# Mutating a minibinder against a Yippee domain protein

The target is a Yippee domain-containing protein from Vitrella brassicaformis.

Target sequence: MGRLFIQYYDKTTAHRCTTCGTHITAKQLVNWIGVMGQRQPAKNYGDCINVDFSSDFEQTLSSGTYTLRSVYCRVCRNYLGWKYVASGTGDPGNKEKEGTYMLLDDNLEPIEV

Starting minibinder: GPMSAREQIEDAADALIELIRELGDEVGDRYEIFYTDEDGRLQEIDIRVSSDDSAEADIREAVRRQ

Structure prediction before any mutation:
Amino acid sequence: MGRLFIQYYDKTTAHRCTTCGTHITAKQLVNWIGVMGQRQPAKNYGDCINVDFSSDFEQTLSSGTYTLRSVYCRVCRNYLGWKYVASGTGDPGNKEKEGTYMLLDDNLEPIEV
Amino acid sequence: GPMSAREQIEDAADALIELIRELGDEVGDRYEIFYTDEDGRLQEIDIRVSSDDSAEADIREAVRRQ
Repeated sequence: MGRLFIQYYDKTTAHRCTTCGTHITAKQLVNWIGVMGQRQPAKNYGDCINVDFSSDFEQTLSSGTYTLRSVYCRVCRNYLGWKYVASGTGDPGNKEKEGTYMLLDDNLEPIEV
Repeated sequence: GPMSAREQIEDAADALIELIRELGDEVGDRYEIFYTDEDGRLQEIDIRVSSDDSAEADIREAVRRQ
């Protein structure tokens, strides 16, 4: 059934853009966690809504080469993170990133730890 | 001055370990550290935990190898 993910974004689980309150993703969609330098927590999410994208760009990281796009809030255009559009050949773990979103905690409502 | 890549990586590892301690056994077997290299490019370290009891040690080892 082609059910929309809106039902998974009830107000108690939704993560919202910190600037404008637009629903972006949800606690149950977290795949794994990470940290950017300067102690900026980030999480990988399986899906998000109400976002716009940059054009695709190639980036070679220590883990491999990726096609990425930046992710912005559709309403206020605040930068949220990036999407892994495609991974190059190589480590199987890189394929798990395709279609997922790496979003910064500081740009979303804090989730309960 | 701005943090070097090494300083960013070590600081992120410390923060990640603090988060894992707070989350307990709800974390998975995969973690990521991101940093900006001296050319301004985003870099990523993927960390796989080899056992449930060794997350901190595995993170420290991955960082040491960088």

Every structure and binding effect described here was predicted by computation, and none was measured.

## The first helix and the strands

The first step combined L16P, E18R and E44R. The binder's L16 had rested on target I33, G34 and V35, and E18 had formed a salt bridge with target R39. E44 had paired with target K97 and hydrogen-bonded to S62, S63 and Y84. Predicted affinity fell sharply, and no reliable bound structure emerged. Proline disrupts helices, and both arginines put positive charge where a positive partner had been, so any of the three could have been responsible.

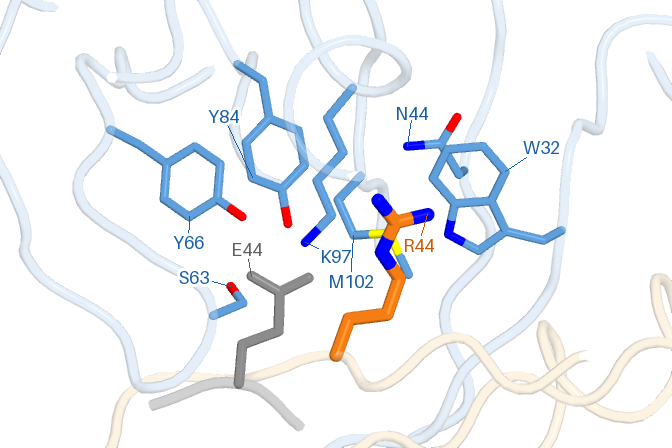
E44R laid onto the earlier pose near target S63, Y84 and K97, with the old side chain gray, the new one orange and target residues blue. These views use one predicted model apiece and draw its polar contacts as dashes; only those that persist from model to model count as bonds in the text.

Next came E32Y. The binder's glutamate had hydrogen-bonded to target W32 and formed a salt bridge with K97, while its backbone paired with I33 and V35. Swapping in tyrosine left a weaker predicted binder. The backbone pairing survived and the ring touched both W32 and K97, but the side-chain hydrogen bond and salt bridge were gone. Bulk was apparently a poor substitute for them.

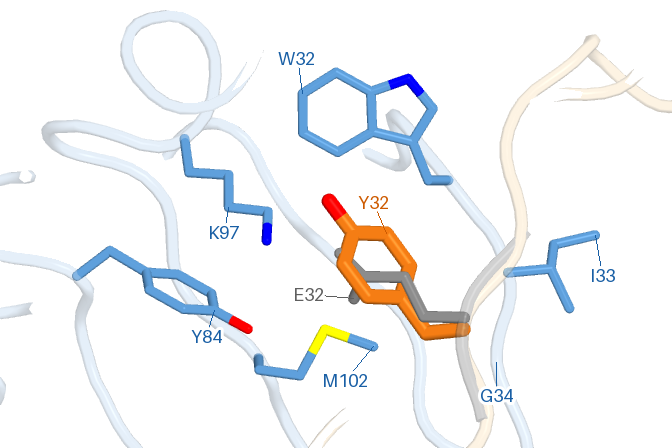
E32Y beside target W32, Y84 and K97.

S4T and Y31L followed. The binder's S4 sat in a loop with no lasting target contact, while Y31, on the first strand, leaned against target I33. Predicted binding was stronger, and both mutations were kept. T4 made no lasting contact either, and L31 still met I33. Leucine may suit that aliphatic neighbor, but the contacts did not explain the gain or show which mutation supplied it.

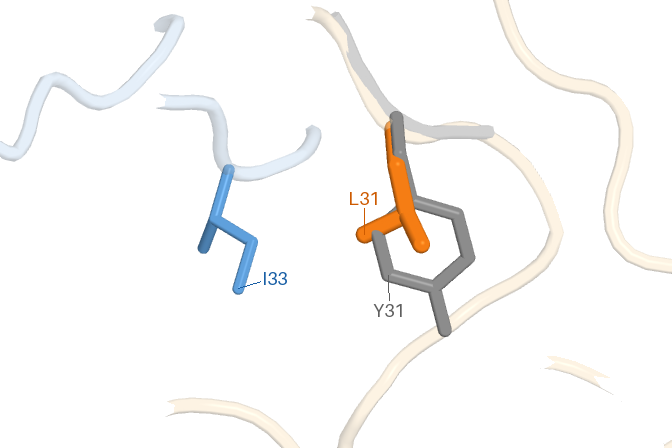
Y31L next to target I33.

L16T and L31M then changed two binder residues that touched target I33, with L16 also covering G34 and V35. The model suggested that the pair hindered recognition. M31 kept its contact, but T16 only grazed I33 and V35. A shorter, more polar side chain probably covered this hydrophobic patch less well, although the methionine may have contributed.

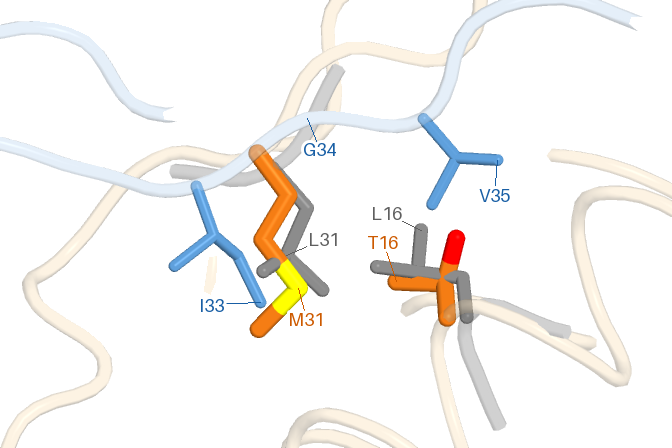
L16T and L31M along target I33, G34 and V35.

## The strands and their neighbors

L42M altered a second-strand leucine that touched target W82 and made a backbone hydrogen bond to Q59. Predicted affinity stayed about level, so the leucine remained. Methionine reached L61 as well as W82 and lost the hydrogen bond, suggesting that either hydrophobic side chain could serve here.

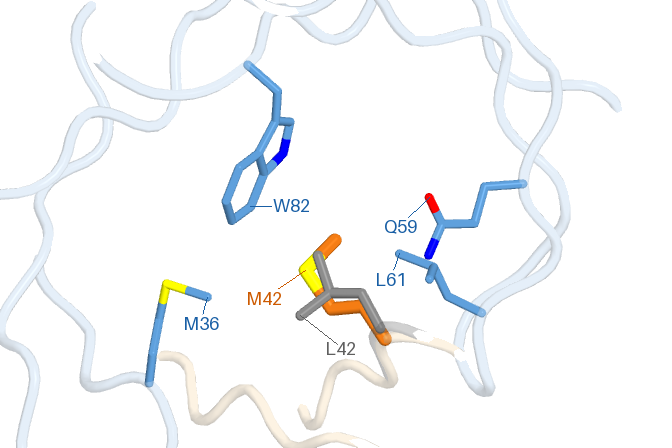
L42M among target Q59, L61 and W82.

R30Q came together with Q43Y. The binder's R30 had lain against target W32, hydrogen-bonded to the G93 backbone and paired with E96, despite the like charge of K97 nearby. Q43 had hydrogen-bonded to the backbone of target S62. The swaps left a far weaker predicted binder with no dependable pose. Losing the arginine's charge was a plausible cause, though the bulky tyrosine could not be ruled out.

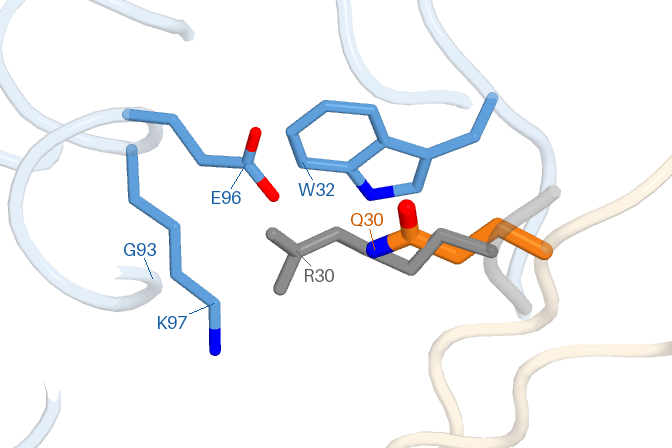
R30Q near target W32, G93, E96 and K97.

A12V enlarged a helix residue that touched target V35. Binding was predicted to be stronger, and the valine joined the best design so far. It reached G37 as well as V35, and binder Q43 gained contacts with S62. Glycine leaves its backbone exposed, and the extra methyl groups probably filled space above it.

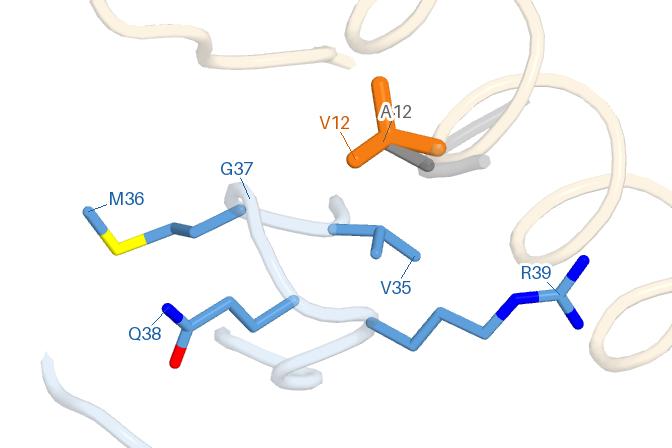
A12V beside the target stretch from V35 to R39.

L42M was tried again in this background, where the leucine touched target L61 and W82. The model suggested little effect on recognition, and the mutation was dropped. Methionine met the same two residues, again consistent with a tolerant hydrophobic site.

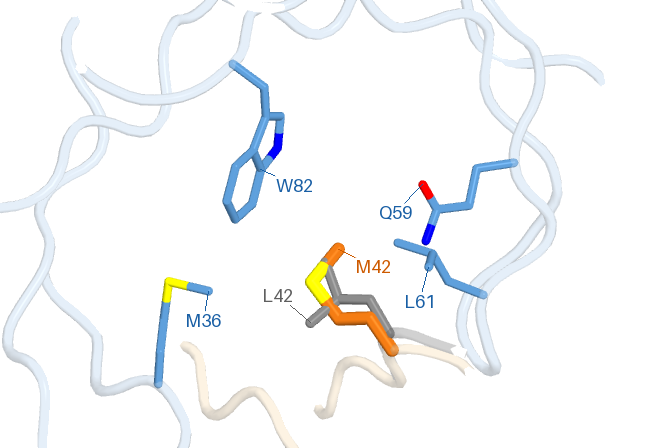
L42M near target M36, L61 and W82.

D46N changed a second-strand aspartate that formed a salt bridge with target K97. Predicted affinity went down, and the aspartate stayed. Asparagine still hydrogen-bonded to the lysine. Because the two side chains are nearly the same shape, this was good evidence that the negative charge itself mattered.

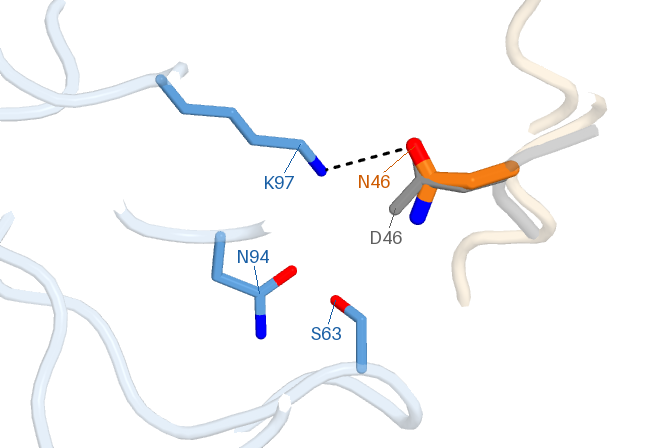
D46N near target S63, N94 and K97.

## The first strand and the surface around target W82

F34W enlarged a binder ring that sat against target M36, W82 and M102, at a position whose backbone paired with V35 and G37. Swapping in tryptophan gave about as good a predicted binder, and it was not retained. The larger ring added contacts with G34, V35 and A42, while binder L16 lost touch with target I33. The gains and the loss may have cancelled out.

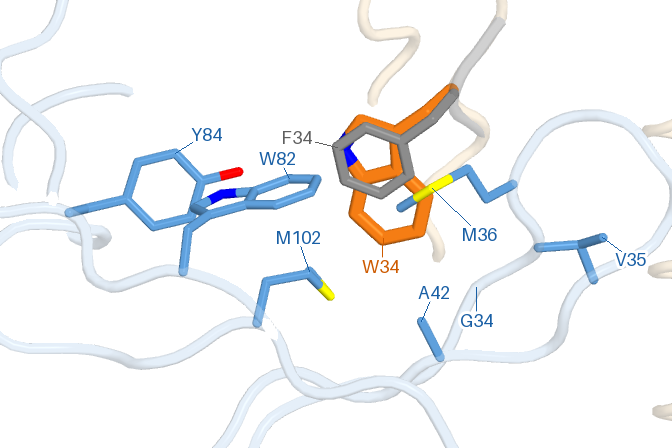
F34W among target M36, A42, W82 and M102.

R30L and E32M replaced the binder residues that paired with target E96 and K97, respectively, and that both touched W32. Predicted binding was far weaker, with no trustworthy complex. Two salt bridges had been given up at once, and hydrophobic side chains were probably ill suited to this charged patch.

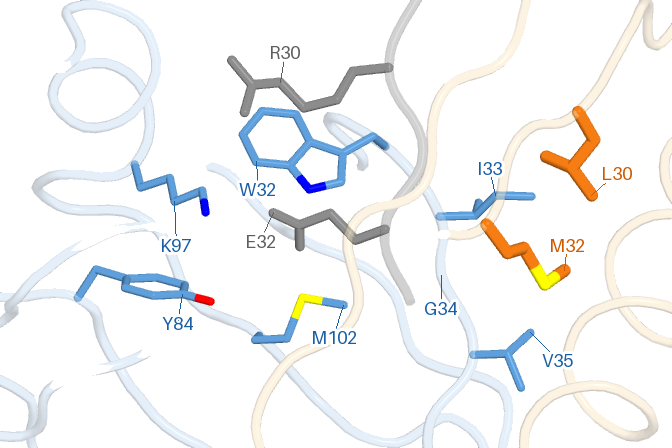
E32M and R30L laid onto the earlier pose near target W32, Y84 and K97.

The next step joined M3W, E32I and F34W. The binder's M3 had no lasting target contact, E32 held target W32 and K97, and F34 lay against M36, W82 and M102. The model suggested that the trio hindered recognition. W3 found no steady partner, W34 made the same contacts as before, and I32 lost the side-chain hydrogen bond and salt bridge. Since F34W alone had been neutral, E32I was the likeliest cause.

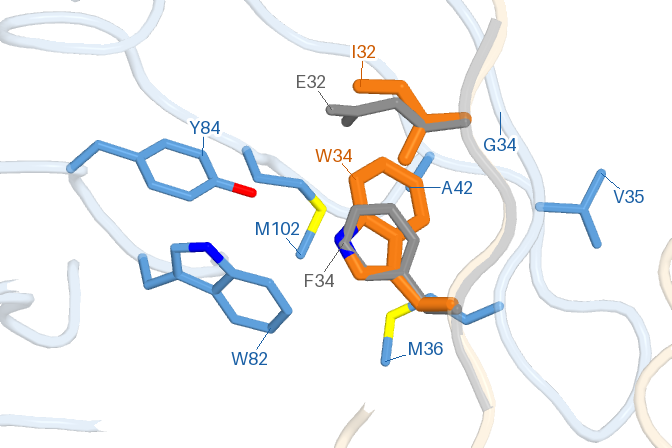
F34W and E32I near target V35, M36, W82 and M102.

F34W then appeared with Q8N and E44V. The binder's Q8 had no persistent contact, and F34 still touched target M36, W82 and M102. E44 lay against target L61, with polar links to S62, S63, Y84 and K97. Predicted affinity rose, and all three mutations were carried forward.

N8 remained without a steady partner, but W34 now reached target L61 and Y84 and hydrogen-bonded to the latter, while V44 nestled against L61 and Y66. Binder P2 picked up F57, L68 and W82, although D11 lost R39 and V12 lost V35. Trading glutamate for valine may have let the tryptophan settle into a more hydrophobic pocket, but neither E44V nor Q8N was tested alone.

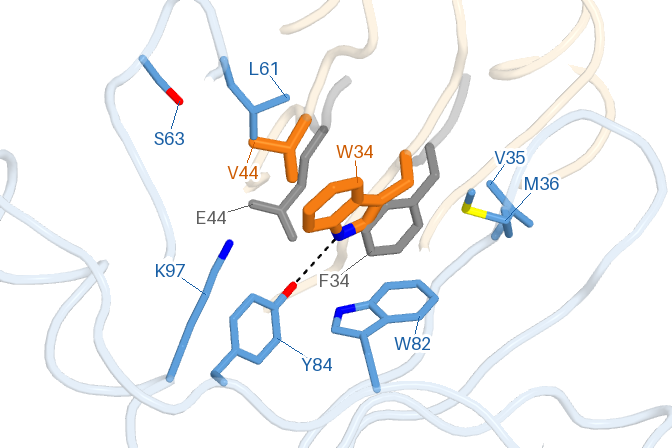
F34W and E44V near target M36, L61, W82 and Y84.

E32I was then tried by itself. By now the binder's glutamate hydrogen-bonded to target W32 and Y84, paired with K97 and touched M102. Swapping in isoleucine left a far weaker predicted binder that could not be placed with confidence. Isoleucine can make none of those side-chain polar bonds, which likely anchored the strand.

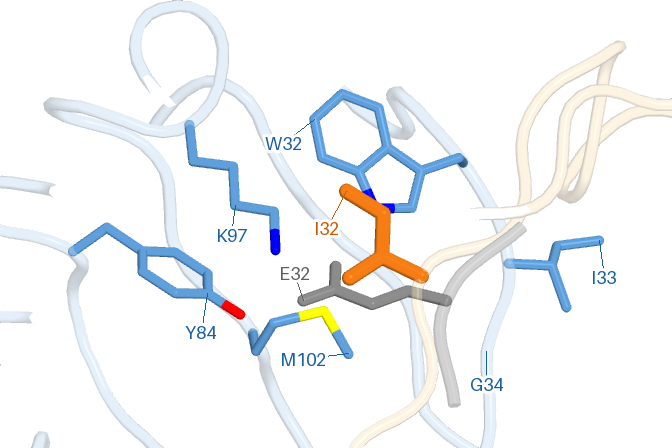
E32I laid onto the earlier pose near target W32, Y84, K97 and M102.

## The helix, loops and strands together

D11K, L23R and V27A were made in one step. The binder's D11 touched target Q38, L23 rested on I33, and V27 just brushed I33. Predicted binding was weaker, and the mutations were discarded. K11 and A27 kept similar contacts, but R23 left I33 and sat close to target K43, while binder P2 lost its hold on F57, L68 and W82. Charge repulsion and lost packing may have outweighed new contacts with Q38.

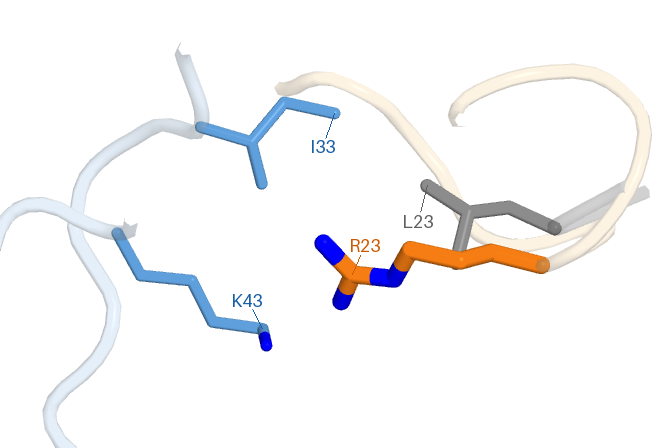
L23R near target I33 and K43.

E32D, W34F and Q43G came next. The binder's E32 held target W32, Y84 and K97, W34 lay among M36, L61, W82 and Y84, and Q43 hydrogen-bonded to S62. The model suggested that recognition was severely hindered, and it found no convincing pose. Aspartate might have been too short despite its charge, phenylalanine could not hydrogen-bond to Y84, and glycine could have loosened the strand. These effects could not be separated.

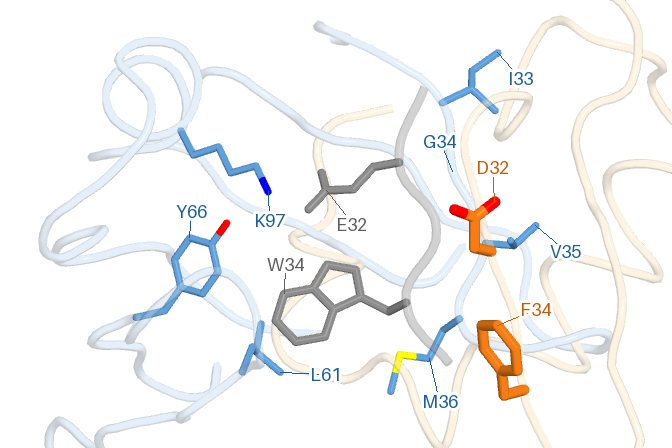
W34F and E32D laid onto the earlier pose near target M36, L61 and K97.

M3V, E7A and L42M were also combined. The binder's M3 had skimmed target M36 and Q40, and L42 had touched Q59 and L61. E7 had lain along target G37 and Q38, hydrogen-bonding to both the backbone and side chain of Q38. Predicted affinity dropped steeply, with no reliable complex. L42M had twice been neutral in earlier backgrounds and M3 made little contact, so suspicion fell mainly on E7A.

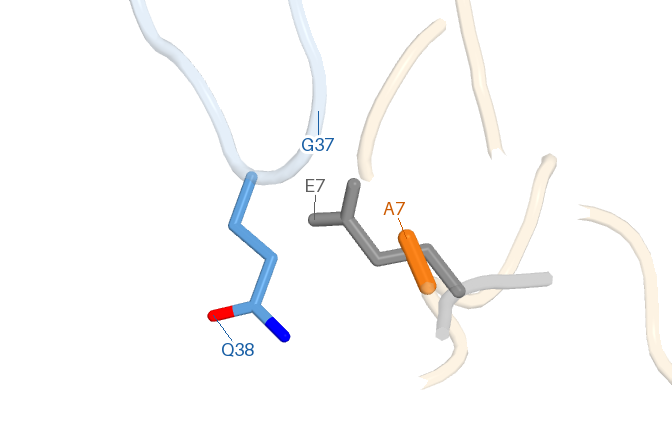
E7A beside target G37 and Q38.

## What this target wants

The best design overall carried S4T, Q8N, A12V, Y31L, F34W and E44V. Its predicted binding was far better than that of the starting design, and its interface was modelled with confidence.

Final sequence: GPMTARENIEDVADALIELIRELGDEVGDRLEIWYTDEDGRLQVIDIRVSSDDSAEADIREAVRRQ

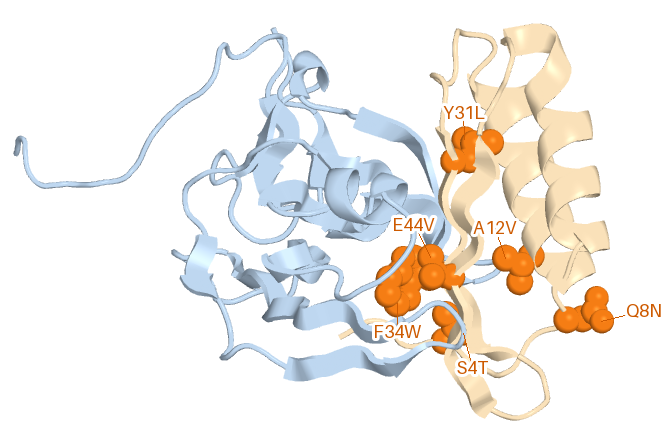
The final complex, with the target pale blue, the binder pale orange and side chains that differ from the start as orange spheres.

The predictions favor a binder strand whose backbone, at positions 32 and 34, pairs with target I33, V35 and G37. Position 32 wants glutamate to reach target W32, Y84 and K97, and every variant that replaced it fared worse. Aspartate at 46 supplies another favored charge beside K97. Arginine at 30, facing target E96, and glutamate at 7, facing Q38, also look worth keeping, though both were changed only alongside other mutations.

Around those polar anchors, the predictions favor hydrophobic side chains: valine at 12 over target G37, and leucines at 16, 23 and 31 along the stretch from I33 to V35. Leucine or methionine serves at 42. Tryptophan at 34, neutral alone, was favored in combination with V44 and N8, with the ring and the valine both meeting target L61.

The predictions argue against neutralizing the acids at 32 and 46. More tentatively, they disfavor proline or a small polar residue at 16, and new positive charges facing target R39, K43 or K97.